Side-chain edits in a minibinder against a biotin/lipoyl-binding carrier protein

The target was a biotin/lipoyl-binding carrier protein from Pseudonocardia.

Target sequence: MTTTVSALTPEPAGSTTTTDGEPTAATGPEEDLIRAEIPGTVLEVTVTVGDRVTAGGVVALLESMKMEIPVIAESAGTVTKVAVAEGWTVRMGDVVAASLPDGTPTEENTAHDPA

Starting binder sequence: SSSGGKSPYEVLKEIIRQLARLSEELEARADSDDDDDIEELKKQLEELKEDYRKEYEEWKKNS

Co-folded model of the target and the binder:
Amino acid sequence: MTTTVSALTPEPAGSTTTTDGEPTAATGPEEDLIRAEIPGTVLEVTVTVGDRVTAGGVVALLESMKMEIPVIAESAGTVTKVAVAEGWTVRMGDVVAASLPDGTPTEENTAHDPA
Amino acid sequence: SSSGGKSPYEVLKEIIRQLARLSEELEARADSDDDDDIEELKKQLEELKEDYRKEYEEWKKNS
Repeated sequence: MTTTVSALTPEPAGSTTTTDGEPTAATGPEEDLIRAEIPGTVLEVTVTVGDRVTAGGVVALLESMKMEIPVIAESAGTVTKVAVAEGWTVRMGDVVAASLPDGTPTEENTAHDPA
Repeated sequence: SSSGGKSPYEVLKEIIRQLARLSEELEARADSDDDDDIEELKKQLEELKEDYRKEYEEWKKNS
């Protein structure tokens, strides 16, 4: 049972609060989109949602021009979405996966201090 | 272990992007009457594919 925290979180400004901004049930903050660099066919998907990746980690393999082309995460983080499956055709720039980078400051990671 | 300020995955991605651009250029030039230029681009693409295969296998061995 997940309890909403938006109504009970501190209201630093009194009038202007984040509680009334957007529906918070949906999107996370600043996800990185990992895109295909070249058109091709998905040979294999090597990660799932919740997996950790490192900078340079492979999330999928594509086939293009009879070569294997790895789709590589640019930053370390946690996979939040996998948008392709084996056998799918992708084009240059198509989203393959999304991740939430570890080094990206968020309200809880940076402003809220370790406590 | 390249010490040029680029990580190994960026080197591989750069080659992948060059492959994609060269392939696109070949398709764009398919309308051209310059058959000699097309053959040169095809040669360059094949050489780049060989370079890619070597770098990819090296990268796989190291990962």

Nothing was tested at the bench, and all structures and effects on binding are a model's predictions.

The L19K variant was a far poorer predicted binder than the starting design, which remained the parent. Leu19, in the binder's first helix, had rested against the target's Met65 and Met67, whereas the lysine variant could not be placed on the target with any confidence. Methionines offer a flexible, greasy surface, and a charged amine probably could not be desolvated against them without a heavy penalty.

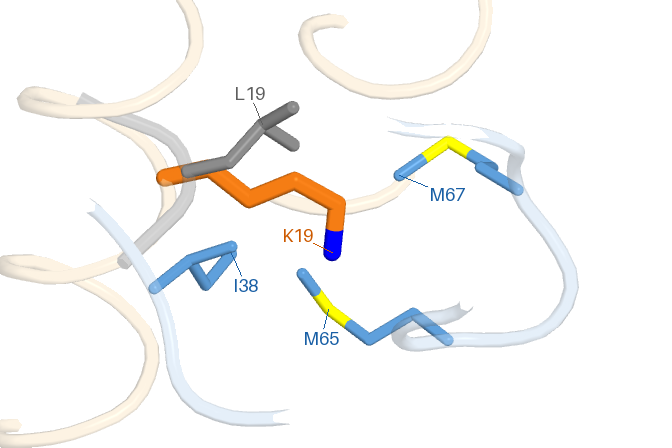
L19K beside target Ile38, Met65 and Met67, with the variant laid onto the earlier pose; in close-ups the old side chain is gray, the new one orange and target residues blue. These views use one predicted model apiece and draw its polar contacts as dashes; the text counts only contacts that most of the models share.

One turn along the same helix, S23T was predicted to be neutral and was not kept. Ser23 only grazed the target's Met65, and threonine did the same. The added methyl group apparently found little to cover at this edge of the interface.

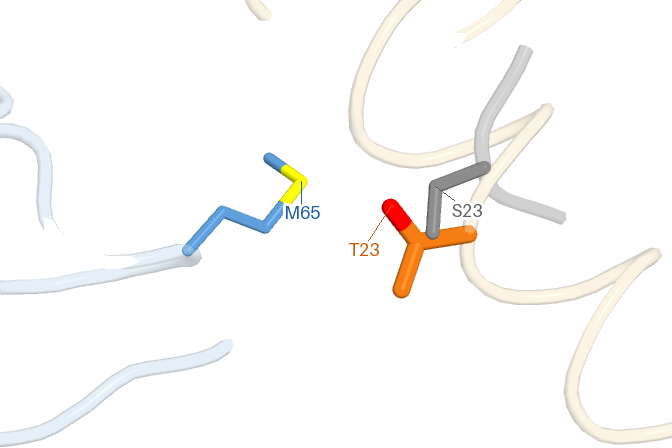
S23T with target Met65.

A20S, also in the first helix, was predicted to be harmless but brought no gain, so alanine stayed. Both Ala20 and Ser20 lay against the target's Ile38. Serine is scarcely larger than alanine, which may explain why the contact tolerated its hydroxyl.

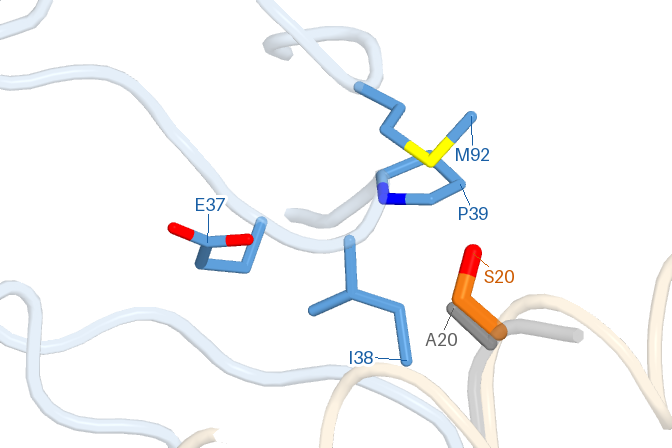
A20S with target Glu37, Ile38, Pro39 and Met92.

In the second helix, the Y52I variant underperformed the parent in silico. Tyr52 had covered the target's Met67, Glu68 and Ile69 and formed a hydrogen bond to the backbone of Glu68. Isoleucine reached only Met67. The binder's Leu19 also lost Met67, and its Tyr56 lost both the packing and the hydrogen bond with Glu68. A short, branched side chain seemed unable to span this target strand or hold neighbouring contacts in place.

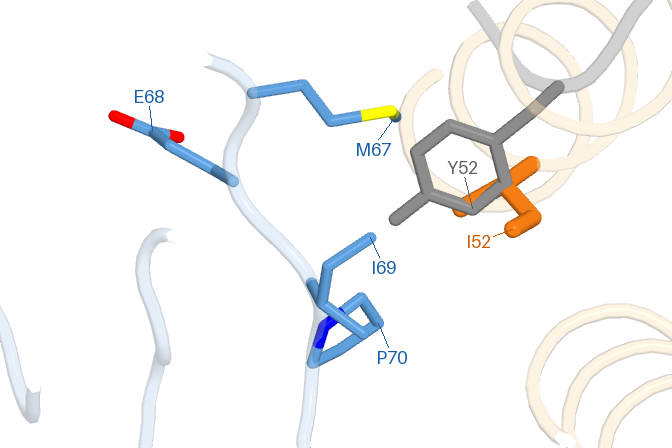
Y52I with target Met67, Glu68, Ile69 and Pro70.

L12Y, in the first helix, was predicted to be deleterious. Leu12 had only brushed the target's Pro70, while tyrosine packed against both Pro70 and Ile72. These contacts did not explain the result, and they showed that touching more of the target need not improve a design.

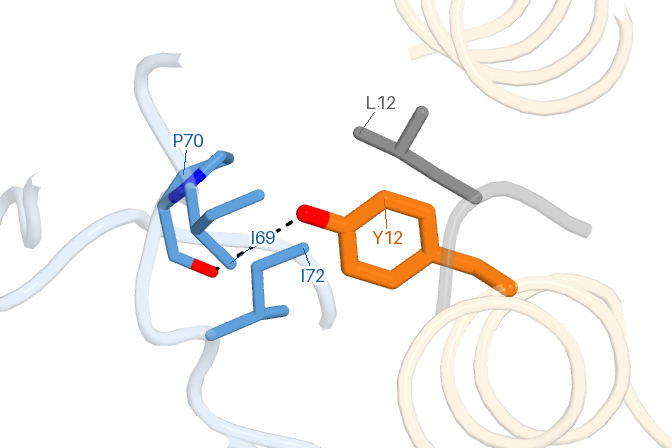
L12Y with target Ile69, Pro70 and Ile72.

The edit Y56D produced a poorer predicted binder. Tyr56, in the second helix, had hydrogen-bonded to the target's Glu68 and lain against Glu68 and Pro70; aspartate made no lasting contact. It was probably too short to replace the ring, and its negative charge would be a poor match for the glutamate.

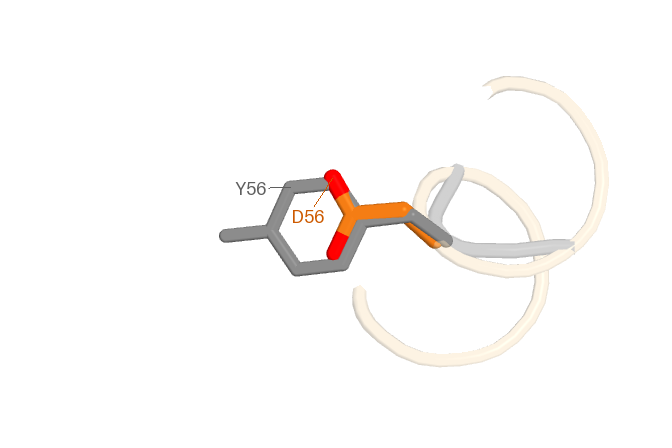
Y56D, with the old binder laid onto the new pose and no target residue near enough to draw.

Predicted binding was essentially unchanged by R53M, and the parent was retained. Arg53, in the second helix, had made only glancing contact with the target's Met67, whereas methionine settled against it. Two methionines are chemically compatible, but this extra packing evidently added little.

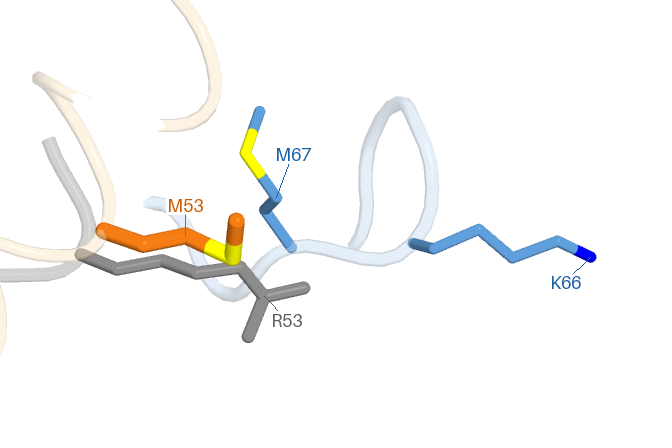
R53M with target Lys66 and Met67.

Y56W was predicted to be neutral and was not carried forward. Like tyrosine, tryptophan packed on the target's Glu68 and Pro70 and hydrogen-bonded to Glu68, as its indole NH allows. It also reached the target's Leu61, but the binder's Trp59 lost Pro70, so gain and loss may have cancelled. Together with the aspartate result, this suggested that position 56 suited an aromatic ring bearing a hydrogen-bond donor.

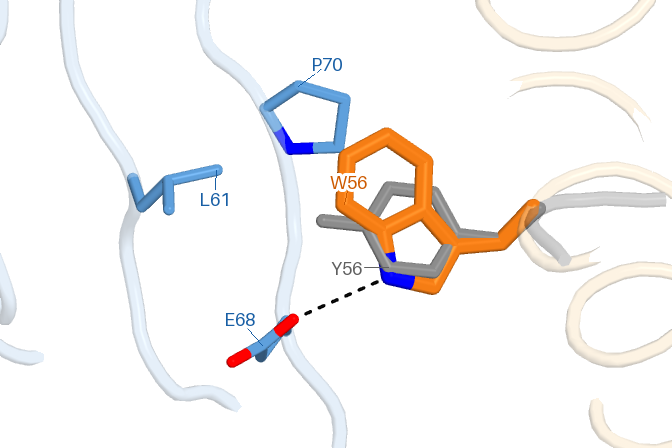
Y56W with target Leu61, Glu68 and Pro70.

The W59Y variant outperformed the parent in silico and took its place. Near the end of the second helix, Trp59 had packed on the target's Val58, Pro70 and Ile72. Tyrosine gave up Pro70 but kept the other two and formed a hydrogen bond to the backbone of the target's Gly56. In the first helix, Lys13 gained packing on the target's Ile72 and Arg17 on its Glu37. The phenol plausibly suited a site where nonpolar side chains adjoin an accessible loop backbone.

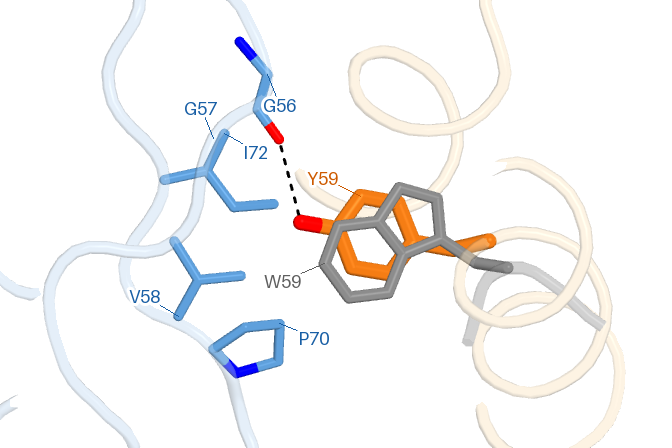
W59Y with target Gly56, Gly57, Val58, Pro70 and Ile72.

G5M and K13L, introduced together, were predicted to be beneficial, and both entered the parent. Position 5, in the binder's N-terminal loop, had no stable target contact as either glycine or methionine. Lys13 had packed on the target's Glu37 and Ile72 and formed salt bridges with Glu37 and Glu74; leucine gave up the salt bridges and packed on Ile72 and Glu74. Exposed ion pairs often contribute little, and leucine may have been a better neighbour for Ile72, but neither edit was tried alone and the gain could not be assigned.

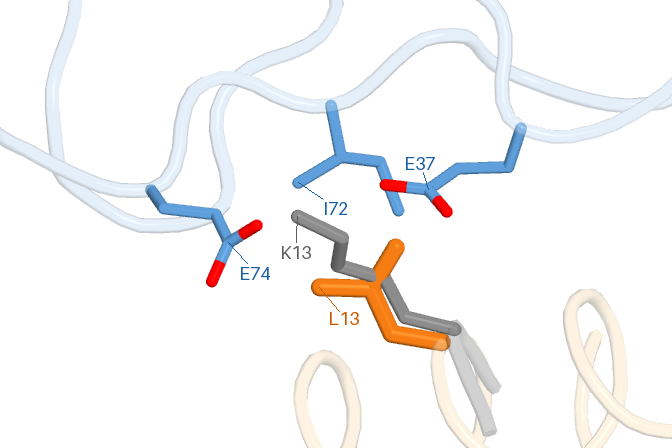
K13L with target Glu37, Ile72 and Glu74.

Y52K was predicted to be severely harmful. In the parent, Tyr52 lay on the target's Met67 and Ile69 and bonded to the Glu68 backbone; with lysine, no reliable binding arrangement emerged. Although long and able to donate hydrogen bonds, lysine lacks a flat ring and would bring charge onto a largely nonpolar patch. As with isoleucine, the loss of the phenol was a likely cause.

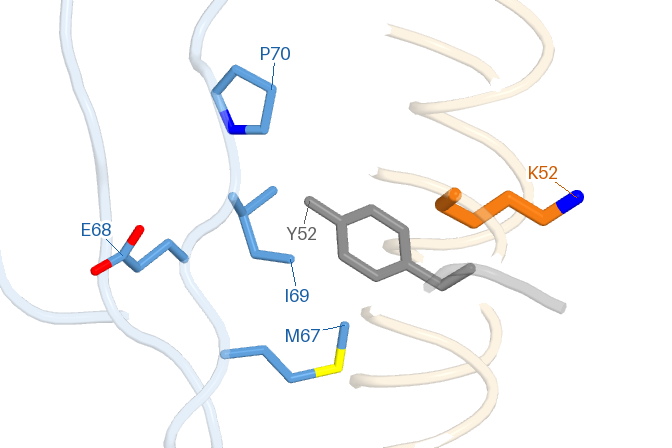
Y52K with target Met67, Glu68, Ile69 and Pro70.

With Y59R, the design became a much poorer predicted binder. Arginine preserved the hydrogen bond to the target's Gly56 backbone but lost the packing on Val58 and Ile72. In the binder's first helix, Leu12 lost the target's Pro70, while Ile16 gained it and Leu13 gained Glu37. The hydrogen bond alone was evidently insufficient. Both tryptophan and tyrosine had covered Val58 and Ile72, so that nonpolar contact appeared to be the basic requirement here.

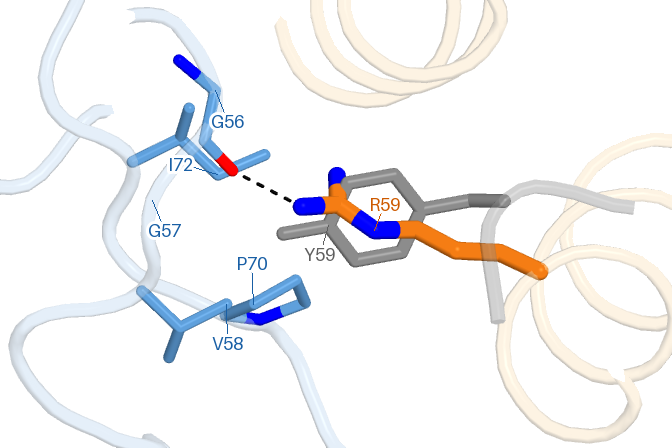
Y59R with target Gly56, Gly57, Val58, Pro70 and Ile72.

The Y9L variant underperformed in silico. Tyr9, at the start of the first helix, had rested on the target's loop residues Ala55 and Gly56. Leucine touched Gly56 and Ile72 but not Ala55, and the binder's Tyr59 lost its own contact with Ile72. A broad ring may lie better than a branched chain against a loop of such small residues.

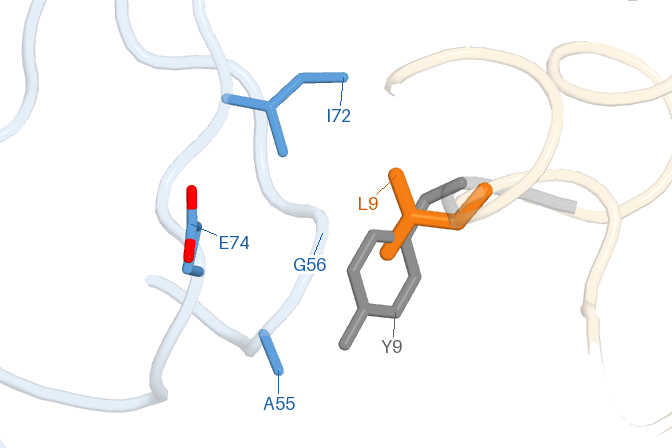
Y9L with target Ala55, Gly56, Ile72 and Glu74.

E24D, in the first helix, was predicted to be neutral, and glutamate was retained. Glu24 had just skimmed the target's Met92, and the shorter aspartate made no persistent contact. So marginal an interaction presumably cost little to lose.

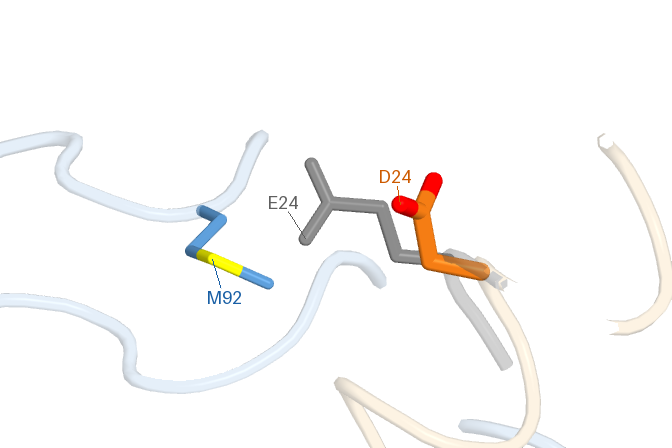
E24D with target Met92.

The combination of R17M and Y52L was predicted to be strongly deleterious. Arg17 had packed on the target's Glu37 and formed salt bridges with Glu37 and Glu74, whereas methionine had no regular target contact. Leu52 kept Met67 and Ile69 but could not make the tyrosine's hydrogen bond to the Glu68 backbone. Elsewhere in the binder, Leu12 moved from the target's Pro70 to Ile72, Ile16 moved from Ile38 to Pro70, Tyr56 stopped packing on Glu68, and Lys49 gained a hydrogen bond to the Met65 backbone. Each edit removed a polar interaction, so either or both could have been responsible.

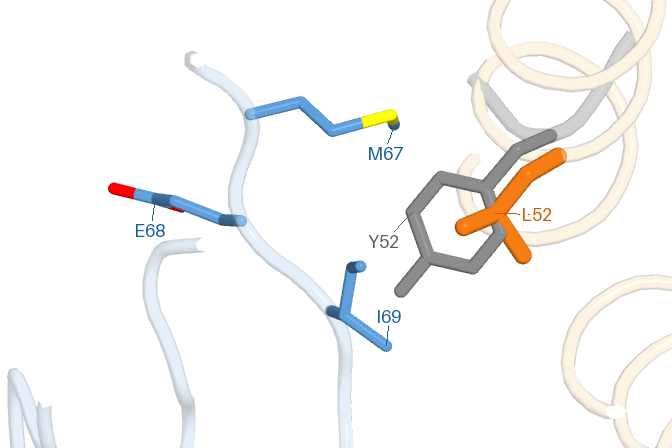
Y52L with target Met67, Glu68 and Ile69, the old binder laid onto the new pose.

S2N gave a better predicted binder, which became the parent. Position 2 lay in the N-terminal loop, and neither serine nor asparagine held a contact with the target. The contacts therefore offered no explanation for the improvement.

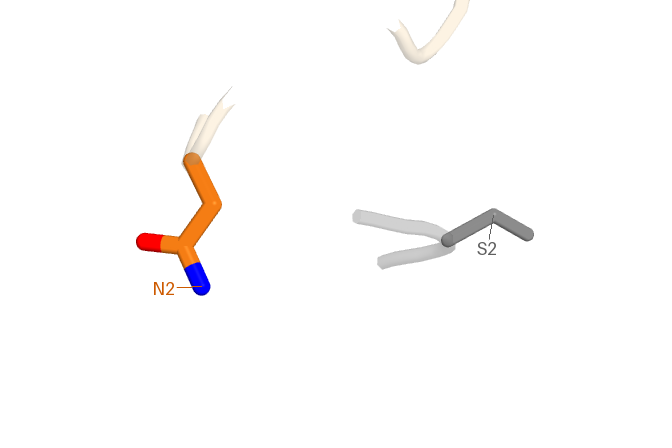
S2N, with the old binder laid onto the new pose and no target residue within drawing range.

The charge reversal D36K was predicted to be harmless, though not helpful, and was not adopted. Neither aspartate nor lysine engaged the target from this position in the second helix, consistent with a site away from the interface where charge mattered little.

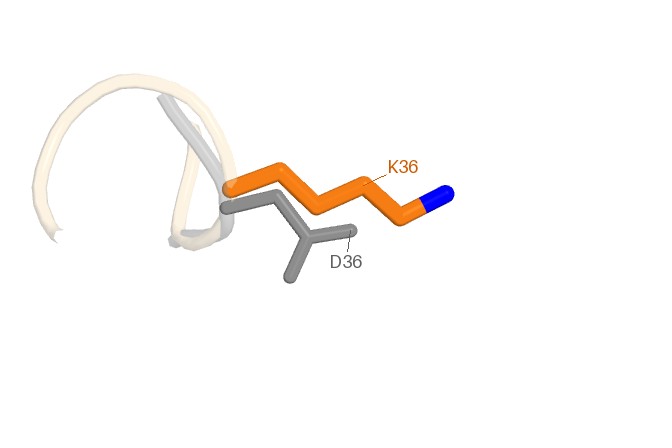
D36K, with no target residue close enough to be shown.

Y9N underperformed the parent in silico by a wide margin. Tyr9 now packed on the target's Ala55, Gly56 and Ile72, of which asparagine retained only Gly56. The small polar amide cost more than leucine had in the previous parent, suggesting that both size and nonpolar surface mattered here, with tyrosine supplying them best.

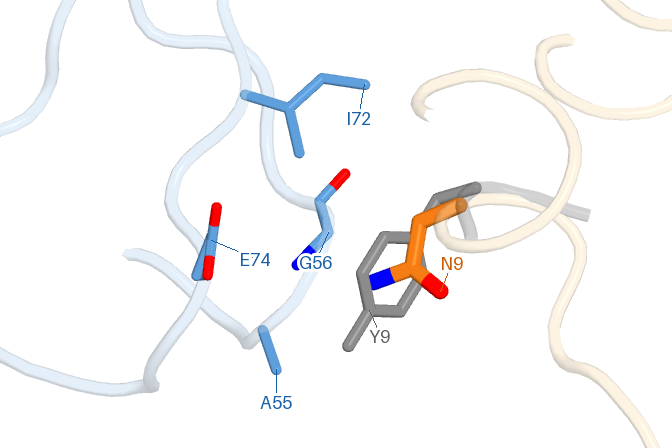
Y9N with target Ala55, Gly56, Ile72 and Glu74.

The edit Y56Q was predicted to be very harmful. Glutamine hardly reached the target's Glu68, losing the tyrosine's hydrogen bond and its packing on Glu68 and Pro70, and the binder's Arg53 came away from the target's Met67. Because this uncharged residue also fared badly, charge repulsion was unlikely to be the whole explanation for the earlier aspartate result. Only tyrosine and tryptophan had maintained the contacts, probably because a rigid ring both covered Pro70 and positioned the donor.

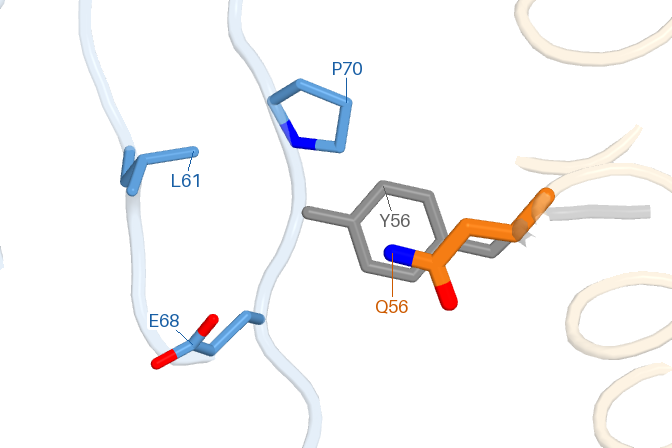
Y56Q with target Leu61, Glu68 and Pro70.

The best design overall carried S2N, G5M, K13L and W59Y. It was a far better predicted binder than the starting design, and its interface was modelled with confidence.

Final binder sequence: SNSGMKSPYEVLLEIIRQLARLSEELEARADSDDDDDIEELKKQLEELKEDYRKEYEEYKKNS

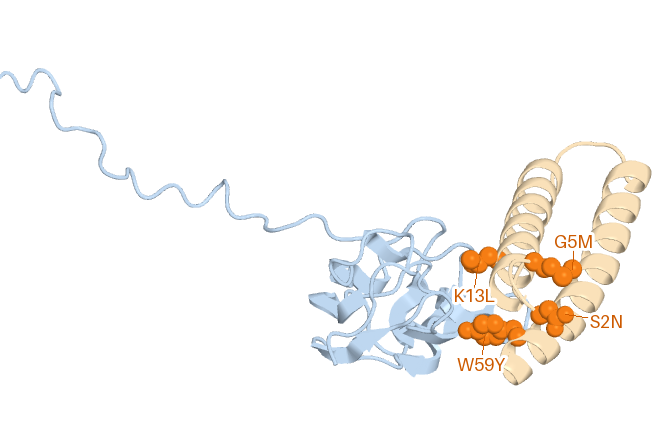
The final complex, with the target in pale blue, the binder in pale orange and side chains that differ from the start as orange spheres.

Taken together, the predictions favored aromatic side chains at binder positions 9, 52, 56 and 59. Tyrosine was preferred at 9, over the target's Ala55, Gly56 and Ile72, and at 52, where it covered Met67 and Ile69 and bonded to the Glu68 backbone. Position 56 accepted tyrosine or tryptophan against Glu68 and Pro70. At 59, tyrosine did best, combining packing on Val58 and Ile72 with a hydrogen bond to the Gly56 backbone.

Around these rings, the predictions favored binder leucines at 19, against the target's Met65, and at 12, against Pro70, while position 20 accepted alanine or serine beside Ile38. Leu13 on the target's Ile72 and Glu74, and Arg17 paired with Glu37 and Glu74, belonged to the best design, although neither was tested in isolation. The binder's Ile16, Leu45 and Lys49 also packed on the target but were never varied, and positions 23, 24, 36 and 53 tolerated the edits tried. The changes to avoid, according to the predictions, were positive charge at 19, 52 or 59, a bulky ring at 12, and smaller aliphatic or polar replacements for the tyrosines, even when part of the original contact survived.